# A nanobody against a Gemmobacter Hpt domain-containing protein

## The starting design and its site

The starting design was a 125-residue nanobody (VHH) modelled on a helical face of an Hpt domain-containing protein from Gemmobacter. The target sequence may represent just one domain of that protein.

Target sequence: MACAVIALSPREFLREDAGAISEICDRLGPDTAARVLARSIEDLALAVAAIATQVRLHDLADVQWHSRRVQKLALGLGLISLANVAGDLRRSHSDPTAFAAVCARLMRVASRSLVGLSREWVAGR

Starting nanobody: QVQLQESGGGLVQPGGSLRLSCAASGFTLRSYAMGWFRQAPGKEREFVAASISRFGITNYADSVKGRFTISTDNAKNTVYLQMNSLNSGDTAVYYCAATDLVLFDIDRPSWYDYWGQGTQVTVSS

This is the structural model for those sequences.
């Protein structure tokens, strides 16, 4: 089932809560959970991409909103490192140099986290 | 702009019924997670029911299971809460809430981005 495959642990040293996805699967059943997780992963990727775009446009209000979305989705998926960096980005908005550095870190952590989830997804992707 | 408007609150005797409505504008209800929450004086806002129409998901707080039913009318972009067998513990302000994120913890108020003004439900003792 897609739930069991998604729950396979990645080989990265990023902090993850491996129980988060299995709890979703237990609560919703495997077919519904697979659809919910697929949408959640898509929403996460879109929110990260939105941050990258808004940083180029210097629109800090939208970056804050998208960072909160990244943080919420990451926590729900058990992606602890990503959630922490998203929180750091929200706290760094008043210092342009720190903000740029945290944003770069967010992009690296998000990329690694999404690749890890993607590599464990075997339902015909 | 996303807007939510509750209606249908009022005074009811124990054992009675009420139907709350939440009219949504600025989004397609099918694409959103919709929740009902309630807050009694001096208490924190607590989960009542949630629906994610896109995935066929409904969930209820244990205290209302079997008595309350959440439903949606996508054509009217409206979510309903049918409340039966009401008791004094159900007295509260009831809030409609919405988010376009897929919810893993649909019982947490912090997960929802948009809120209505609330409608008072009072069950006479």
């Amino acid at each position: 089932m897609a739930c069991a495959v998604i729950a396979l642990s990645p080989r990265e040293f990023l902090r993850e809560d491996a129980g988060a996805i299995s709890e979703i699967c237990d609560r919703l059943g495997p077919d519904t959970a697979a659809r919910v997780l697929a949408r959640s992963i898509e929403d996460l990727a879109l929110a990260v991409a939105a941050i990258a775009t808004q940083v180029r446009l210097h629109d800090l209000a939208d970056v804050q909103w998208h960072s909160r979305r990244v943080q919420k989705l990451a926590l729900g998926l058990g992606l602890i490192s990503l959630a922490n960096v998203a929180g750091d980005l929200r706290r760094s908005h008043s210092d342009p140099t720190a903000f740029a550095a945290v944003c770069a870190r967010l992009m690296r952590v998000a990329s690694r986290s999404l690749v890890g989830l993607s590599r464990e997804w075997v339902a015909g992707r | 702009q996303v807007q939510l408007q509750e209606s249908g609150g009022g005074l009811v005797q124990p054992g009675g019924s009420l139907r709350l409505s939440c009219a949504a504008s600025g989004f397609t209800l099918r694409s959103y997670a919709m929740g009902w929450f309630r807050q009694a004086p001096g208490k924190e806002r607590e989960f009542v029911a949630a629906s994610i129409s896109r995935f066929g998901i409904t969930n209820y707080a244990d205290s209302v299971k079997g008595r309350f039913t959440i439903s949606t009318d996508n054509a009217k972009n409206t979510v309903y809460l049918q409340m039966n067998s009401l008791n004094s513990g159900d007295t509260a302000v009831y809030y409609c809430a919405a988010t376009d994120l897929v919810l893993f913890d649909i019982d947490r108020p912090s997960w929802y981005d948009y809120w209505g003004q609330g409608t008072q439900v009072t069950v006479s003792s």

All structures and outcomes here came from computational prediction, and none was measured in an assay. Residues are numbered sequentially along each chain, without an antibody numbering scheme.

CDR3 supplied most of the starting interface. Its D100 and D113 formed salt bridges with target R69 and K72, respectively, and L101 lay against target R69, K72 and L73. Binder V102 rested on target V36 and R39, while F104 met target I24 and G76 and made a backbone hydrogen bond with R27. Binder S110 and W111 added backbone hydrogen bonds with target R68 and K72.

In CDR2, F55 covered target R35 and V36, I57 lay on target L28 and T32, and R54 sat near target R39. Each variant below was made from the best design so far, called the template, and compared with it.

## CDR3 along the target helices

The D113E variant was a poorer predicted binder than the starting design. Binder D113 had paired with target K72, and glutamate keeps that negative charge while extending it by one carbon. The variant could not be placed reliably on the target, so its contacts are unknown, but the result suggested that charge alone was not enough here.

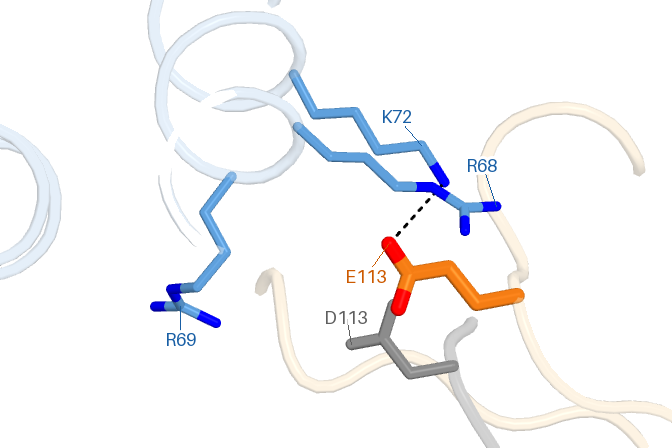
The D113E site is shown with target R68, R69 and K72, with the old side chain in gray, the new one in orange and target residues in blue. These views use one predicted model apiece and draw its polar contacts as dashes; the text counts only contacts that most of the models share.

F104W was expected to leave affinity about the same. The binder's phenylalanine had lain against target I24 and G76, and tryptophan offers a larger aromatic surface. No dependable pose emerged to show where that ring went. The extra bulk brought no evident benefit, and the template kept F104.

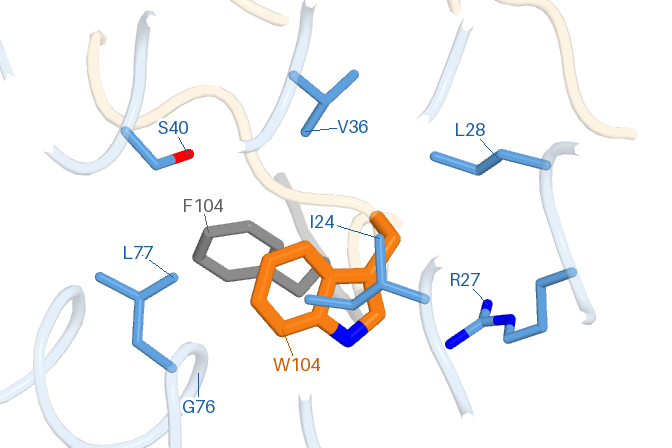
F104W is shown among target I24, R27, L28, V36 and G76.

With L101N, the nanobody was predicted to bind more weakly. Leucine had nestled against target L73 and the side chains of R69 and K72, whose charged tips sit on long hydrocarbon stems. Asparagine is similar in size but polar, and probably suited that surface less well, although the variant's own pose was uncertain.

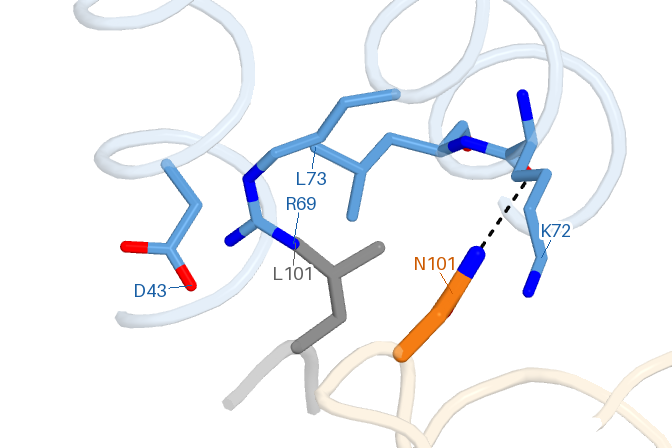
L101N appears beside target D43, R69, K72 and L73.

D105L was expected to enhance affinity, and it became the template. Binder D105 had only grazed target R27, and the leucine made similarly faint contact with target G76. These contacts explained little, though one possibility is that a nonpolar residue was easier to accommodate than a charge with no firm partner.

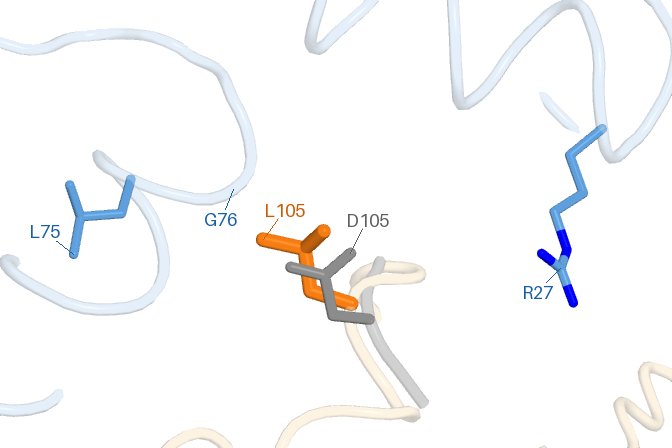
D105L is drawn with target R27, L75 and G76.

D113V gave a much poorer predicted binder. In the new template, binder D113 rested against target W65 and formed salt bridges with both R68 and K72. Valine has no charge to offer those basic residues, which probably accounted for the drop, but the modelled complex was too uncertain to confirm it.

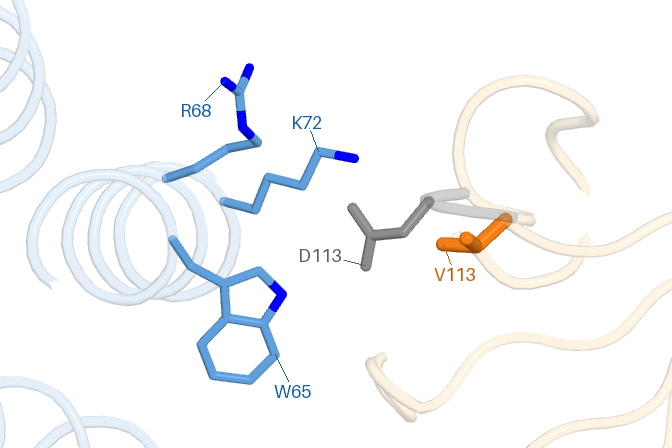
D113V is shown facing target W65, R68 and K72.

## CDR2 and the center of CDR3

F55G was predicted to bind far more weakly than the template. The ring of binder F55 had covered target R35 and V36, a good setting for an aromatic group, which can lie against both an arginine and an aliphatic side chain. Glycine removes that surface and makes the loop more flexible. Either effect could have contributed, and no trustworthy pose was available to separate them.

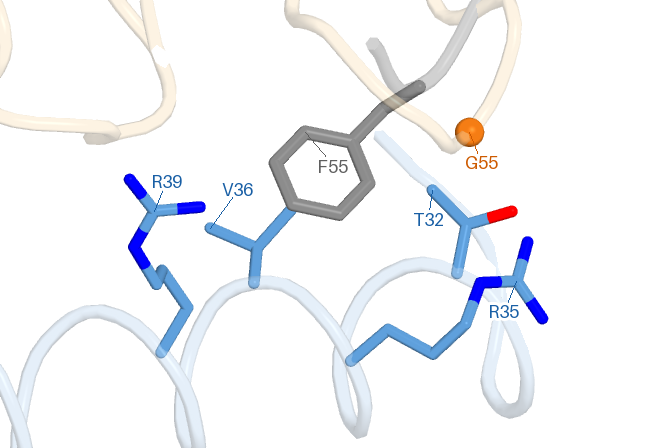
F55G is shown against target T32, R35, V36 and R39.

The V102P mutation was expected to reduce affinity. In this template, binder V102 only brushed target V36, R39, S40 and D43, so there was little direct packing to lose. Proline restricts the backbone and removes its amide hydrogen, which may have disturbed the loop, though the variant's placement remained unresolved.

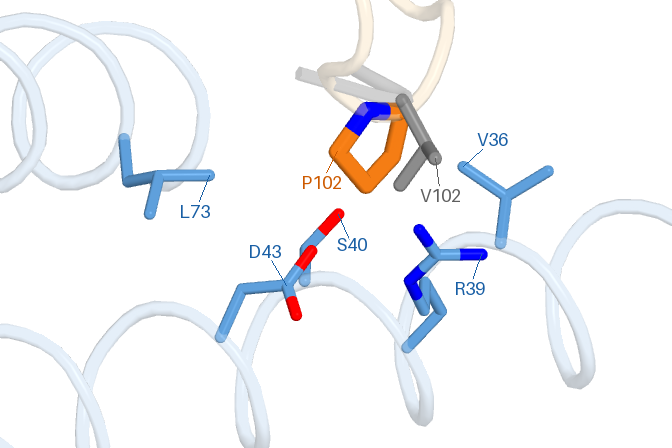
V102P appears with target V36, R39, S40 and D43.

D113E, now on the D105L template, was expected to be a weaker binder. Here the aspartate had been in contact with target W65, R68 and K72, while the glutamate variant again lacked a reliable pose. Together with D113V, this suggested that the position needed both a negative charge and a short reach.

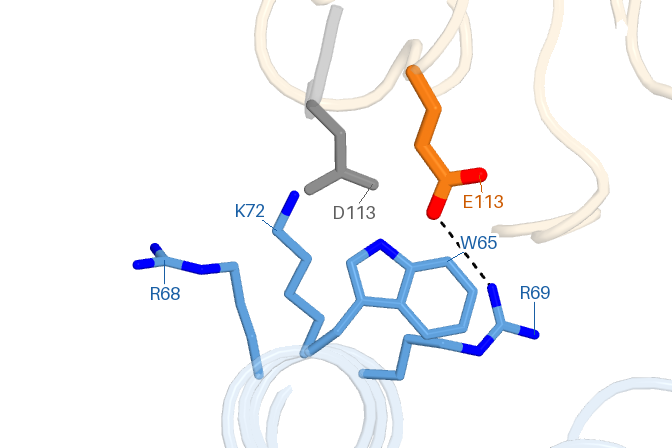
D113E is drawn beside target W65, R68, R69 and K72.

L101D was expected to reduce affinity sharply. An acid might seem a natural partner for target R69 and K72, but the binder's leucine had made nonpolar contact with them and with L73. Aspartate probably sacrificed that packing and put a charge where it was costly to shed water. This remains an inference, since the variant had no well-defined position on the target.

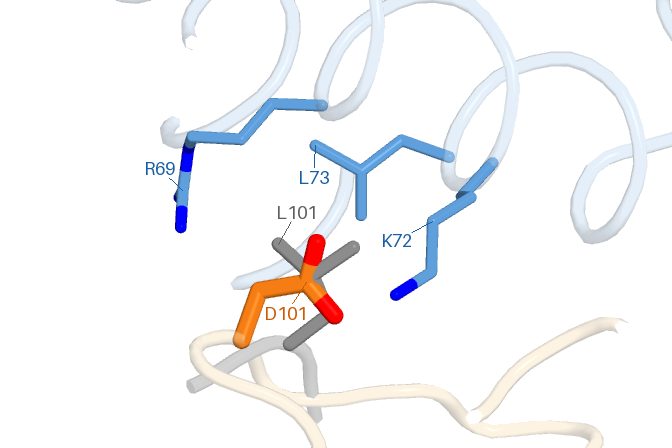
L101D is shown next to target R69, K72 and L73.

## Around target R39 and I24

The R54E variant was predicted to bind more tightly and was carried forward. Binder R54 had held a positive charge close to target R39. Glutamate turned that likely repulsion into a salt bridge and also made a backbone hydrogen bond with target R35.

Elsewhere, binder S31 and D100 gained backbone hydrogen bonds with R39, and binder L103 came to rest on target I24. Reversing the charge appeared to let several loops settle around the same target arginine.

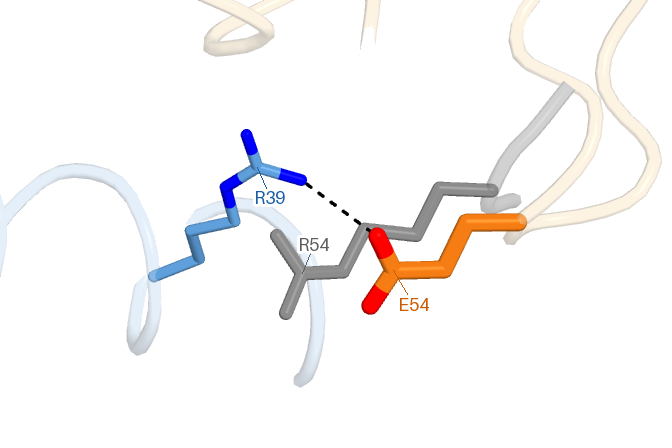
R54E is shown opposite target R39.

F104L made a better predicted binder and joined D105L and R54E in the template. Before this mutation, binder F104 no longer held any consistent contact with the target, whereas the leucine fitted against target I24, R27 and L28. Binder L105 also gained packing on target G76, while L103 lost its contact with I24.

The smaller, branched side chain seemed to fit this patch better than a flat ring. That would agree with the lack of gain from tryptophan, although F104W was tested on an earlier template.

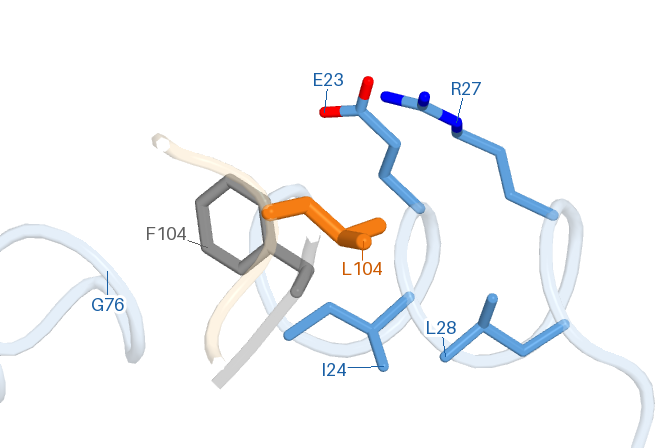
F104L is drawn among target E23, I24, R27, L28 and G76.

## The nonpolar contacts of both loops

With F55L, the design was expected to be a much weaker binder. Leucine still touched target V36 and made a backbone hydrogen bond with R35, but it lost the ring's packing on that arginine. Binder S31 and E54 also lost their backbone hydrogen bonds with target R39 and R35, respectively, and binder L104 came away from target L28.

Since glycine had also fared badly, the phenyl ring appeared to support the surrounding interface in a way that smaller residues could not.

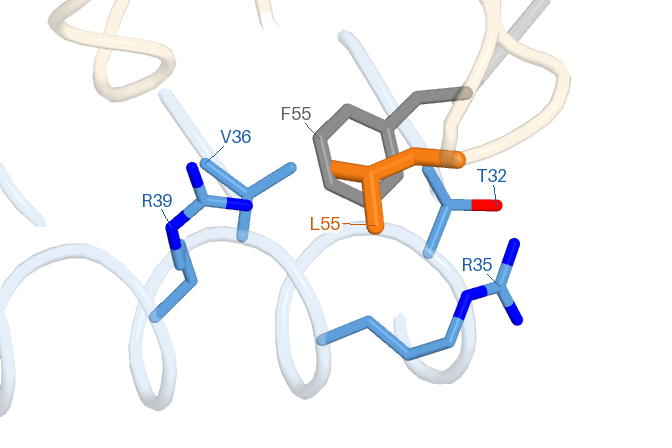
F55L appears with target T32, R35, V36 and R39.

On this template, V102P was again predicted to bind more weakly. Proline lay against target R39 just as valine had, but binder L104 lost contact with target L28, and binder D113 with target W65. These distant losses were consistent with a change in the shape of CDR3, which could also explain the earlier proline result.

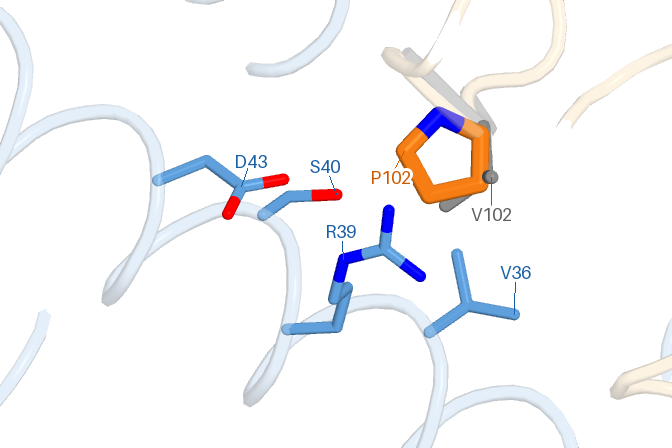
V102P is shown alongside target V36, R39, S40 and D43.

L105F left predicted affinity essentially unchanged, and leucine was retained. Both side chains lay on target L75 and G76. With phenylalanine, binder S110 gained a backbone hydrogen bond with target K72, while D113 lost its salt bridge with target R68. The position appeared to accept either nonpolar residue.

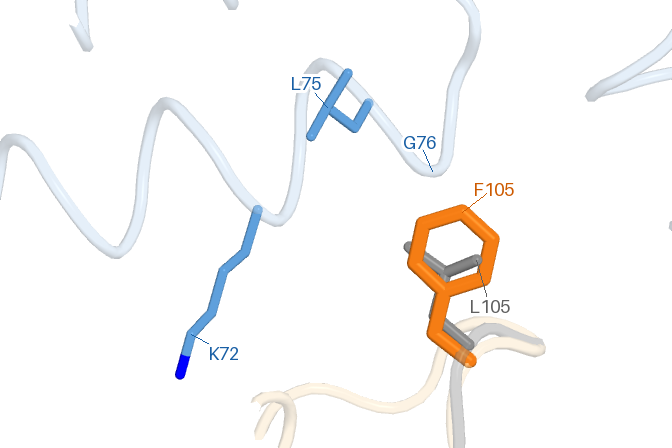
L105F is drawn next to target K72, L75 and G76.

L101G was a far poorer predicted binder. Glycine kept no lasting contact with the target where leucine had engaged R69, K72 and L73. Binder D100 also lost its backbone hydrogen bond with target R39, and a new hydrogen bond from binder T99 to target K72 did not compensate. As with asparagine and aspartate, the simplest explanation was the loss of leucine's nonpolar packing.

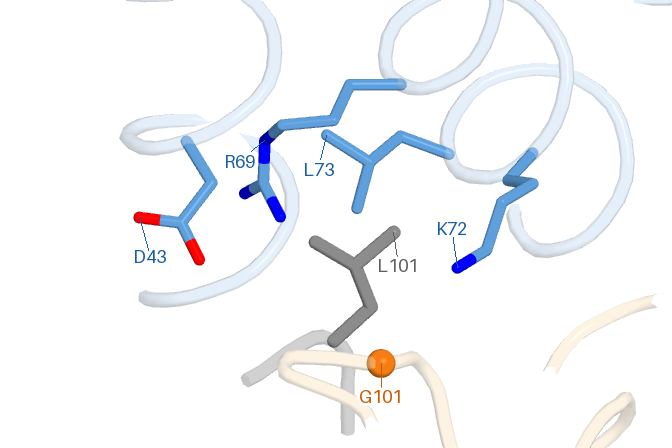
L101G is shown with target D43, R69, K72 and L73.

## The resulting design

The best design overall was R54E/F104L/D105L. It was predicted to bind far more tightly than the starting nanobody, with moderate confidence in the modelled interface.

Final nanobody: QVQLQESGGGLVQPGGSLRLSCAASGFTLRSYAMGWFRQAPGKEREFVAASISEFGITNYADSVKGRFTISTDNAKNTVYLQMNSLNSGDTAVYYCAATDLVLLLIDRPSWYDYWGQGTQVTVSS

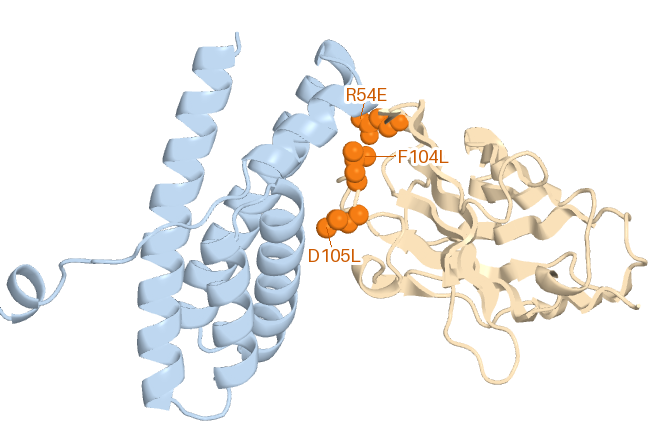
The whole final complex is shown with the target in pale blue, the binder in pale orange and the side chains that differ from the start as orange spheres.

## What this target wants from a binder

The predictions favored acidic residues facing the target's basic side chains. Binder E54 paired with target R39, and the short D113 paired with R68 and K72. Binder D100 also bridged to target R69, though it was never varied.

They also favored nonpolar side chains of particular shapes. Binder F55 on target R35 and V36, and L101 on target R69, K72 and L73, tolerated none of the replacements tried. Leucine suited binder position 104, against target I24, R27 and L28, while leucine or phenylalanine served at 105, against target L75 and G76. Binder L103, on target S40, L73, G76 and L77, completed this nonpolar stretch but went untested.

The choices to avoid, according to these predictions, are a positive charge at binder position 54, a smaller residue at 55, a polar residue or glycine at 101, proline at 102, and a longer or uncharged side chain at 113. Despite the many basic residues on this target face, an acid was not favored everywhere, and leucine was preferred over aspartate at both 101 and 105.